# Nanobody design against a Roseobacteraceae TPR repeat-containing protein

The target is a TPR repeat-containing protein from Roseobacteraceae, possibly a single domain of it: MIFAKANEPQEHIANALNENAVHLKAMGQYAEAEKLFRQALDINRATIGEAHPNYAIGLNNLAMVVKAQVRLDEAETLLRQALDITRATIGDGHPDYAIRLNNLAGVVKAQGRLDEAEPLFRQALDIDRATIGEAHPDYAIRLNNLAGVIQAQGRLAEAETLFRQALDIDRATIGDGHPDYATHLHNLAVLLVKLDRPEEARPMFVQALAIFQAILPADHPNIAGVENHIANLPPAAN

The starting nanobody, numbered sequentially like the target, is: QVQLVESGGGLVQAGGSLRLSCAASGSSKSINNMGWYRQAPGKQRELVAAIDKGDVTYYADSVKGRFTLSRDNAKNTVYLQMNSLKPEDTAVYYCNVGSGGNYWGQGTQVTVSS

Predicted starting complex, target first:
């Protein structure tokens, strides 16, 4: 595959736009982030073309902001394009392909197409196992995401096993103070409430809240989400 | 803006007790969500205990049953009662508070001798 000729000043502008958009997305400012991702994507199309792995990264980033705004059909179209370009350029055994599959599966799950989402999550997991290995934090992310679709299908015991496997990897790699650990812990706590085990879930929510509070802005959606789950817990047992 | 002052650290023999406090000043808002962290030399900072605005608590496995959080809303202060202290509890202890922002204290040293 021959990639576009050097146009380094415009590529520096596209990179800066992407970095700013990532920060805006992290702050929950999705419409502003989308605007910048689209500008970067336009620059990349004009410089490196659409048959380039960096164009697929641009499509992926745009899709995730579009998904956050609940435009799921558009997000799916963008992610399928990114998946096709990634396969055609760097192959379907590359960890970036697993990222595209994982994100596509998340959109398909959000559309309620759970039976279609599960194989996509499992394929991403298989690629990661074969490339980055099972002791990598990204493998924990894949396990957590698979557990989410398994939970949505009502297979709650299997979901608990997957969530706990993800947490074990996190503790061994990124530690129990990392925001990814807090996210995965929060998801397990939500499942435990569905399993009628709220007393086990209570300290997990408080731990996740403390971790998020230590590193995120006070108005971050993750903090509000955990606080809402705590507020909706059944009364504590005497 | 909120300023946090940790106090109550010191040197204690193994098996002894200390009570740490985290007092907030410079804000009209009470302490709602609070975490105690510790950092031993050469180690990463770790969450030890946390309490939310509804008094739901979390304790790390290493301290569960030995450490107890409590709150005095009139003094805008949260306490960490540390009993049965072990040498591995030796660390600088920091409080972190979410109250319209993310605030950290400067730390208080706890040293547990064998």
């Amino acid at each position: 595959m021959i990639f576009a000729k050097a146009n380094e000043p415009q590529e520096h502008i596209a990179n800066a736009l992407n970095e700013n958009a990532v920060h805006l997305k992290a702050m929950g400012q999705y419409a502003e982030a989308e605007k910048l991702f689209r500008q970067a994507l336009d620059i990349n199309r004009a410089t490196i073309g659409e048959a380039h792995p960096n164009y697929a990264i641009g499509l992926n980033n745009l899709a995730m902001v579009v998904k956050a705004q609940v435009r799921l059909d558009e997000a799916e179209t963008l992610l399928r394009q990114a998946l096709d370009i990634t396969r055609a350029t760097i192959g379907d055994g590359h960890p970036d392909y697993a990222i595209r599959l994982n994100n596509l599966a998340g959109v398909v799950k959000a559309q309620g197409r759970l039976d279609e989402a599960e194989p996509l999550f499992r394929q991403a997991l298989d690629i990661d196992r074969a490339t980055i290995g099972e002791a990598h934090p990204d493998y924990a992310i894949r396990l957590n995401n698979l557990a989410g679709v398994i939970q949505a299908q009502g297979r709650l015991a299997e979901a608990e096993t997957l969530f706990r496997q993800a947490l074990d990897i996190d503790r061994a790699t990124i530690g129990d103070g990392h925001p990814d650990y807090a996210t995965h812990l929060h998801n397990l706590a939500v499942l435990l409430v569905k399993l009628d085990r709220p007393e086990e879930a209570r300290p997990m929510f408080v731990q996740a809240l403390a971790i998020f509070q230590a590193i995120l802005p006070a108005d971050h959606p993750n903090i509000a989400g955990v606080e809402n789950h705590i507020a909706n817990l059944p009364p504590a047992a005497n | 803006q909120v300023q946090l002052v940790e106090s109550g650290g010191g040197l204690v023999q193994a098996g002894g007790s200390l009570r740490l406090s985290c007092a907030a000043s410079g804000s009209s808002k009470s302490i709602n969500n609070m975490g105690w962290y510790r950092q031993a030399p050469g180690k990463q900072r770790e969450l030890v205990a946390a309490i939310d605005k509804g008094d739901v608590t979390y304790y790390a496995d290493s301290v569960k049953g030995r450490f107890t959080l409590s709150r005095d809303n009139a003094k805008n202060t949260v306490y960490l009662q540390m009993n049965s202290l072990k040498p591995e509890d030796t660390a600088v202890y920091y409080c972190n508070v979410g109250s319209g922002g993310n605030y950290w204290g400067q730390g208080t040293q706890v040293t547990v001798s064998s």

All structures and outcomes here come from computation, not from measured binding.

1. The first mutant makes the replacements Asp52Asn in CDR2 and Asn102Lys in CDR3, and is a poorer predicted binder than the start. Both shift the binder's charge in the positive direction, but neither design settles into a reliable pose, so contacts cannot explain the difference. The start remains the incumbent.

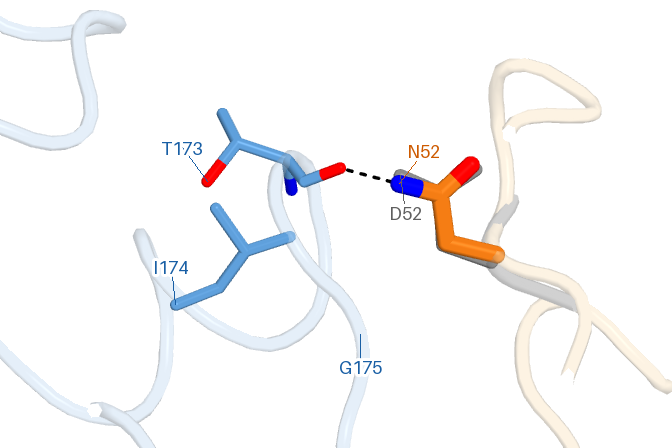
Asp52Asn near target Thr173, Ile174 and Gly175, with the old binder laid onto the new pose; in close-ups the old side chain is gray, the new one orange and target residues blue. Each close-up shows one of several predicted models, with close polar atoms joined by dashes; a bond that most other predictions lack is treated as absent in the text.

2. Asn96Leu, in CDR3, is expected to help. The binder now takes up a defined position, with Leu96 resting against target Gln213 and Ala214. An alanine methyl and the aliphatic stem of a glutamine offer a small nonpolar patch, which plausibly suits leucine better than a polar amide. This mutant becomes the incumbent.

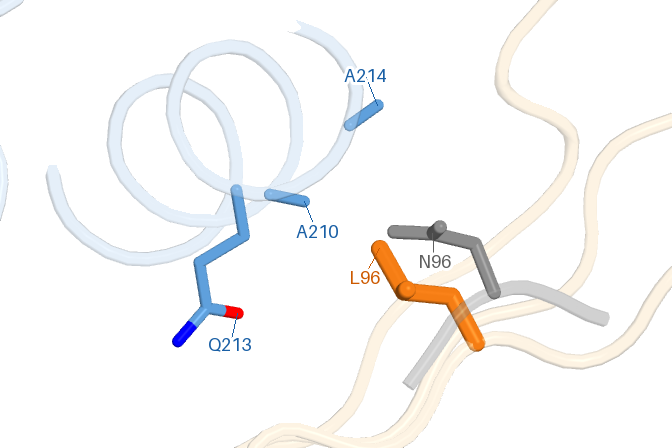
Asn96Leu beside target Ala210, Gln213 and Ala214.

3. Asn32Arg and Asn33Gln, both in CDR1, are together predicted to be beneficial. Asn32 has no consistent partner, whereas Arg32 lies against target Glu227 and forms a salt bridge with it. Gln33 keeps the asparagine's contact with target Leu209, and also packs against Val206 and hydrogen-bonds to its backbone. The longer side chains seem to reach partners that the asparagines miss, though either could account for the gain. Both are carried forward.

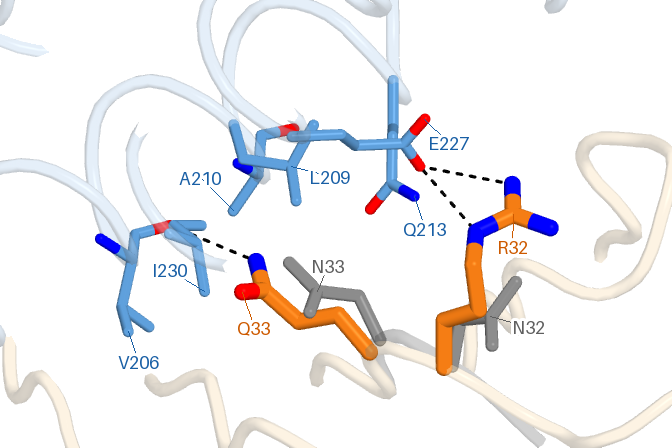
Asn32Arg and Asn33Gln with target Val206, Leu209, Ala210, Gln213, Glu227 and Ile230.

4. With Tyr58Phe in CDR2 and Gly100Ala in CDR3, the mutant is a better predicted binder. Phe58 preserves the ring's packing against target Val206 and Gln207 but gives up the hydrogen bond to Gln207. Ala100 just grazes target Ala218, where the glycine has no stable contact. The contacts offer no clear reason for the gain, although alanine might stiffen the loop. Both replacements join the incumbent.

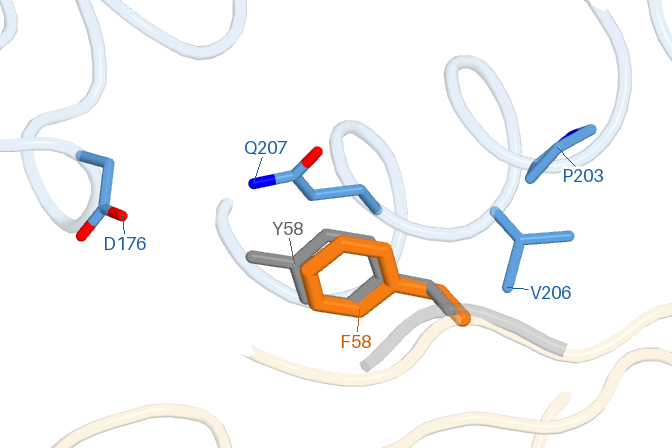
Tyr58Phe with target Asp176, Pro203, Val206 and Gln207.

5. Asp52Ser and Gly54Arg, in CDR2, are expected to help. Asp52 sits against target Val206, while the smaller Ser52 only brushes Val206 and Ile230. Arg54 makes light contact with target Ala231, where glycine has no steady partner. Elsewhere, binder Arg32 gains a hydrogen bond to the backbone of target Ala218, the Gln33 backbone gains one to Gln213, and Phe58 takes over contact with target Pro203 from Val56. Removing a carboxylate from a hydrophobic surface may let the binder seat better, but the two effects are not separated. Both replacements stay.

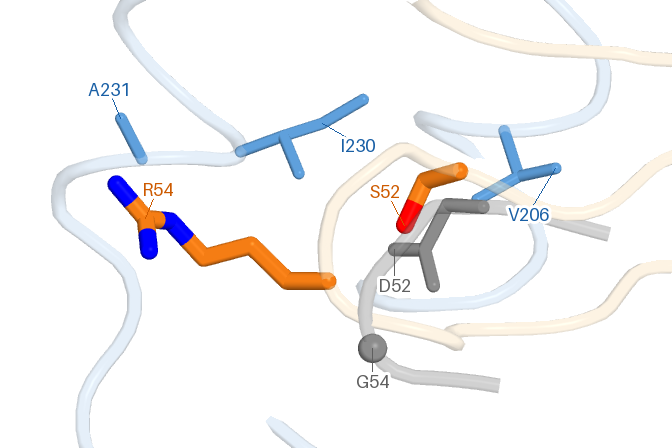
Asp52Ser and Gly54Arg near target Val206, Ile230 and Ala231.

6. Gln33Val combined with Phe58Tyr is predicted to be strongly deleterious. Val33 packs against target Leu209, Ala210 and Gln213, but the glutamine's hydrogen bonds and its contact with Val206 are gone. Tyr58 restores the bond to target Gln207. Binder Arg32 picks up contacts, while Leu96 loses target Gln213 and Asn102 loses Ala218. Valine's lack of an amide is a plausible cause, though the tyrosine may contribute. The incumbent stands.

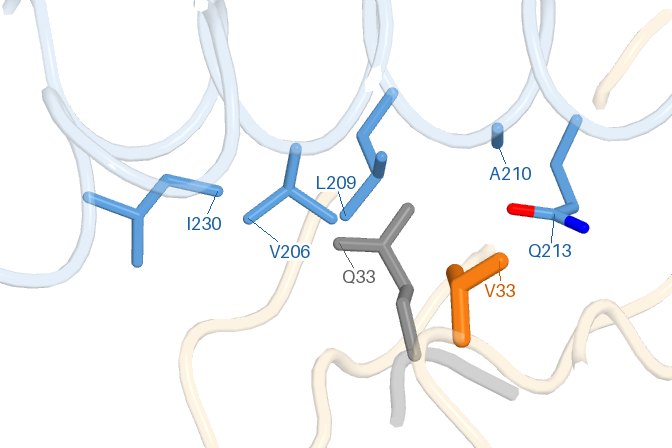
Gln33Val among target Val206, Leu209, Ala210, Gln213 and Ile230.

7. On its own, Asn102Phe is expected to hurt badly. In the incumbent, Asn102 hydrogen-bonds to the backbone of target Gln213 and Leu216 and packs against Gln213 and Ala218, where a helix gives way to a loop. The mutant has no dependable pose. A phenyl ring cannot make side-chain hydrogen bonds and may be too bulky here, so the exposed backbone appears to favor the small amide. Asn102 is retained.

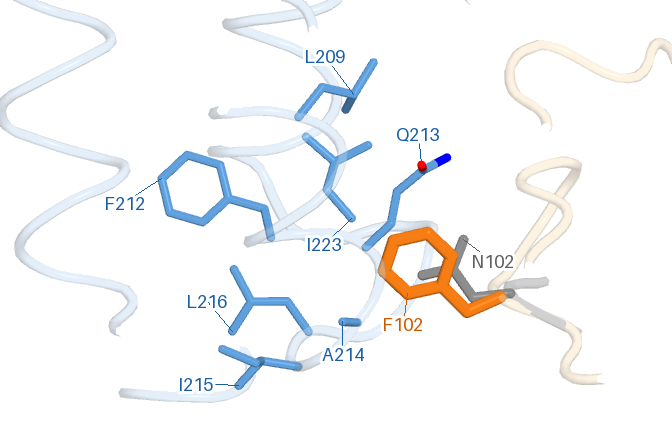
Asn102Phe laid onto the earlier design's pose, near target Phe212, Gln213, Ala214, Ile215 and Leu216.

8. The mutant carrying Gln33Tyr and Val56Gln is a far poorer predicted binder. It gives up the glutamine that bonds to the backbone of target Val206, as well as the valine that rests on target Arg202 and Val206, and no well-defined complex emerges. Tyrosine could crowd the helix face, but the loss cannot be assigned to one position. Neither replacement is kept.

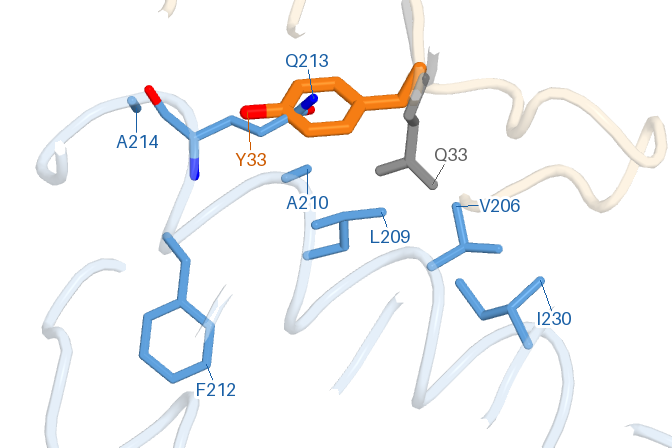
Gln33Tyr laid onto the earlier design's pose, near target Val206, Leu209, Ala210, Gln213 and Ile230.

9. Arg32Lys and Ser52Phe together are predicted to be highly deleterious. The pose becomes uncertain. Lysine keeps the positive charge, but may not reach both target Glu227 and the Ala218 backbone as arginine's broad guanidinium does. Phenylalanine adds a large ring where serine already brushes target Val206 and Ile230. Either could be responsible, and the incumbent is unchanged.

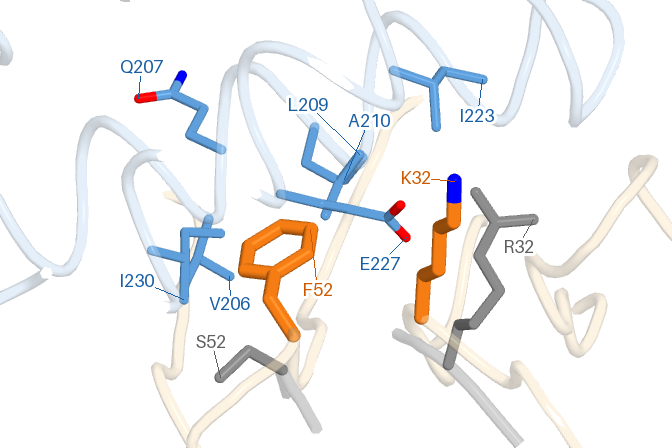
Arg32Lys and Ser52Phe laid onto the earlier design's pose, near target Val206, Leu209, Ile223, Glu227 and Ile230.

10. Pairing Gln33Met with Ser52Phe is expected to hurt severely. Again the binder finds no reliable placement. Methionine is about as long as glutamine but lacks the amide for bonding to the backbone of target Val206. Phe52 is common to this mutant and the previous one, which suggests limited room there without isolating the effect. Both replacements are dropped.

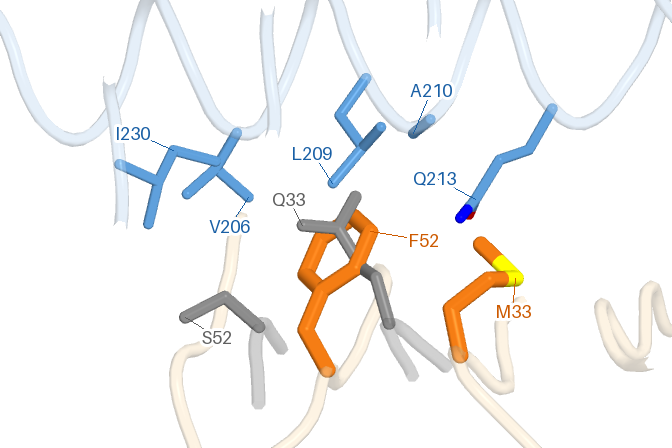
Gln33Met and Ser52Phe with target Val206, Leu209, Ala210, Gln213 and Ile230.

11. Ala50Asp in CDR2 and Ser99Arg in CDR3 give a much poorer predicted binder. In the incumbent, Ala50 lightly touches target Val206 and Ala210, and Ser99 skims Ala218. The mutant's pose is unresolved. Each replacement puts a larger, charged group next to nonpolar residues, so crowding or the cost of burying a charge may be at work. The incumbent keeps its place.

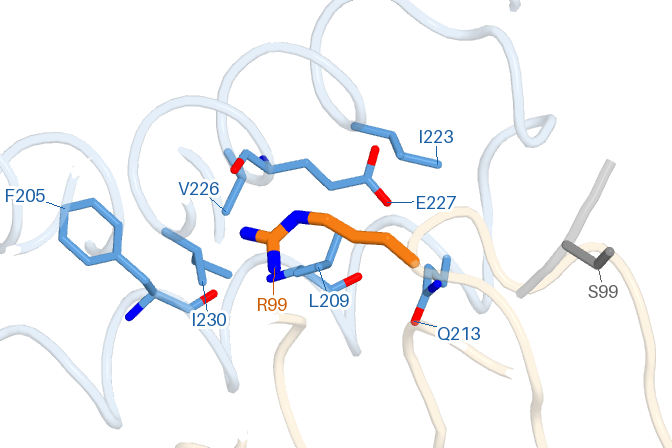
Ser99Arg laid onto the earlier design's pose, near target Phe205, Leu209, Gln213, Ile223 and Glu227.

12. For Ser52Lys with Ser99Pro, the predicted effect is strongly deleterious. Both serines make only glancing contacts, yet replacing them leaves no trustworthy pose. Lysine would bring length and charge between target Val206 and Ile230, while proline could alter the path of the binder's CDR3. Light contact evidently need not mean spare room or tolerance. The serines are retained.

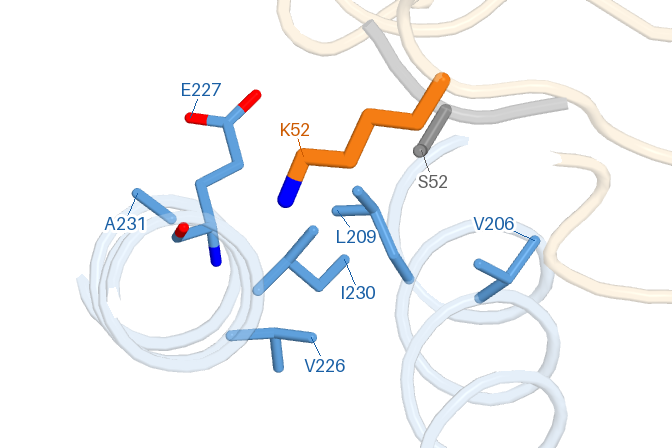
Ser52Lys laid onto the earlier design's pose, near target Val206, Leu209, Glu227, Ile230 and Ala231.

13. The single replacement Leu96His is expected to hurt considerably. Where leucine packs against target Gln213 and Ala214, histidine scarcely reaches them. Binder Tyr37 also loses Ala214, the Gln33 backbone loses its bond to Gln213, and Asn102 loses its bond to the backbone of target Leu216. Added contact between Arg32 and target Glu227 does not compensate. The flat, polar ring apparently fits this patch poorly and loosens its neighbors. Leu96 stays.

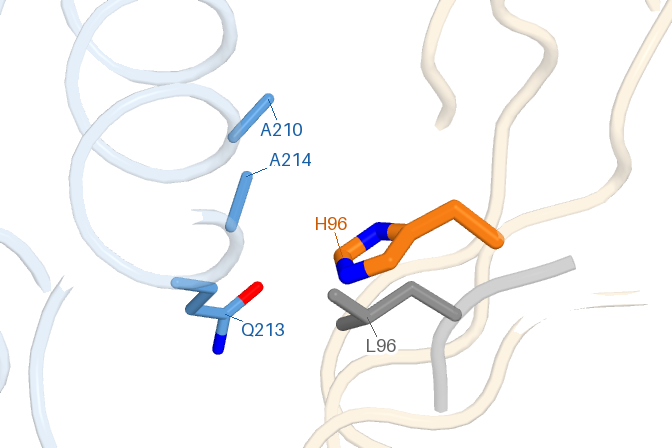
Leu96His beside target Ala210, Gln213 and Ala214.

14. A mutant with Gln33Leu and Leu96Trp is a far poorer predicted binder. Leu33 lies against target Leu209 and Ala210 without the glutamine's hydrogen bonds. Trp96 meets Ala210 and Gln213 but no longer Ala214. Although Arg32 gains contacts, framework Tyr37 loses both its bond to the Ala210 backbone and its packing on Ala214, and framework Leu47 loses target Gln207. The indole may prop the framework away from the helix, though Leu33 could share the blame. Neither is adopted.

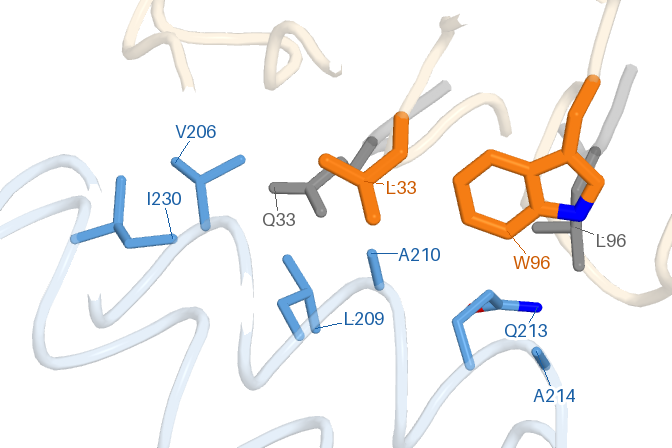
Gln33Leu and Leu96Trp with target Val206, Leu209, Ala210, Gln213 and Ala214.

15. Val56Asp in CDR2 and Gly101Ala in CDR3 are predicted to be beneficial. Asp56 gives up the valine's contact with target Val206, but stays against Arg202 and forms a salt bridge with it. Ala101 grazes target Ala218 much as glycine does. Binder Gln33 gains packing on target Gln213, while Arg54 comes close to the like charge of Arg202. The salt bridge is the most visible explanation, and the carboxylate may also temper that repulsion, but a contribution from Ala101 cannot be excluded. This mutant becomes the incumbent.

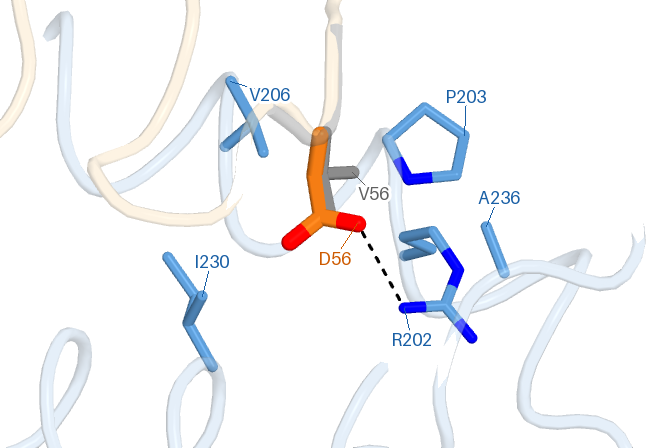
Val56Asp with target Arg202, Pro203, Val206, Ile230 and Ala236.

16. Phe58Tyr together with Asn102Asp is expected to hurt. Tyr58 regains the hydrogen bond to target Gln207 but loses Pro203. Asp102 holds none of the asparagine's contacts, probably because a carboxylate cannot donate hydrogen bonds to backbone carbonyls. Binder Ser99 now bonds to the backbone of target Leu216 and Ala218 and rests on Pro217, which may soften the loss, while Gln33 no longer packs on Gln213. The incumbent is retained.

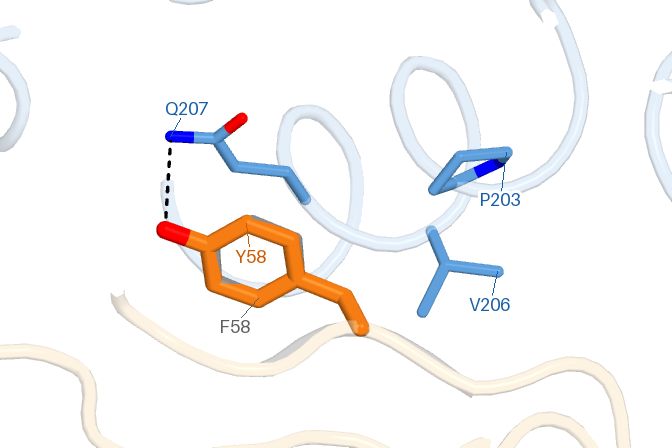
Phe58Tyr with target Pro203, Val206 and Gln207.

17. Asp56Gly and Ser99Asp yield a poorer predicted binder. Gly56 only skims target Arg202 and Val206, so the salt bridge disappears, and Asp99 loses the serine's light touch on Ala218. Binder Gln33 lets go of target Gln213. Arg54 is no longer close to Arg202, but any relief is outweighed. The result is consistent with a useful charge pair at position 56, though Asp99 may also matter. Neither replacement is kept.

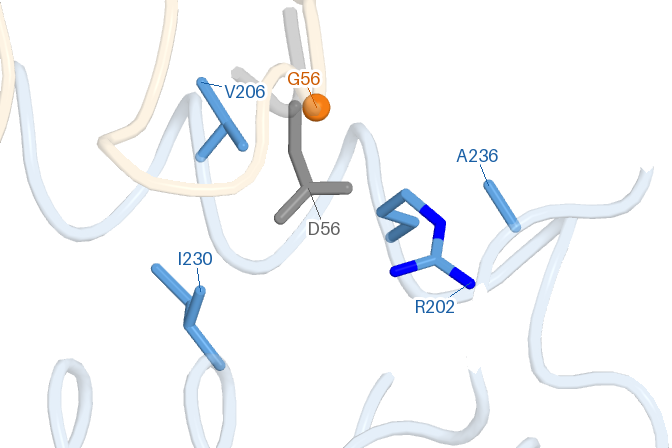
Asp56Gly with target Arg202, Val206, Ile230 and Ala236.

The best design is mutant 15, a far better predicted binder than the start, with a confidently modelled interface: QVQLVESGGGLVQAGGSLRLSCAASGSSKSIRQMGWYRQAPGKQRELVAAISKRDDTFYADSVKGRFTLSRDNAKNTVYLQMNSLKPEDTAVYYCLVGSAANYWGQGTQVTVSS

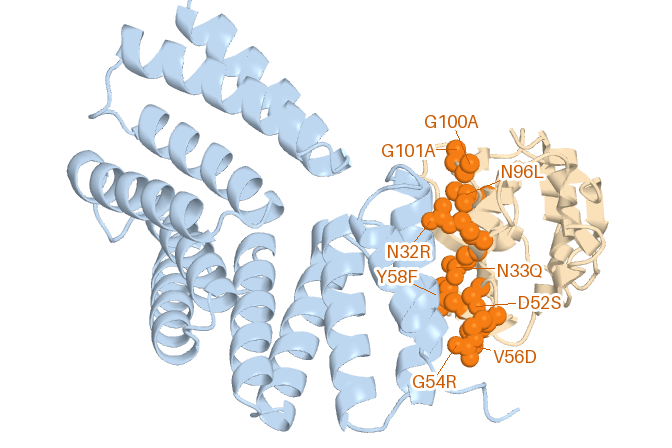
The whole final complex, with the target pale blue, the binder pale orange and side chains that differ from the start shown as orange spheres.

The predictions favor a binder that covers the target helix from Arg202 to Ala214 with closely fitted nonpolar groups. Leucine at binder position 96, against target Gln213 and Ala214, has the most direct support, outperforming both asparagine and histidine in single replacements. Framework Tyr37, Leu47 and Trp104 lie along the same helix. Phe58 covers target Pro203, Val206 and Gln207, and is preferred to tyrosine in every comparison, although always alongside another replacement.

Around that core, the predictions favor hydrogen bonds to the target's backbone. Binder Asn102 bonds to Gln213 and Leu216, Gln33 to Val206, and Arg32 to Ala218. In the final model, Arg54 also bonds to the backbone of target Ile230, Ala231 and Leu233. Complementary charges flank the site, with binder Arg32 facing target Glu227 and Asp56 facing Arg202.

The predictions argue against an aromatic ring at binder position 96 or 102. On the weaker evidence of paired replacements, they also disfavor losing the amide at 33 or 102, losing the acid at 56, and putting bulky or charged side chains at 50, 52 and 99, where small residues such as alanine and serine fare best.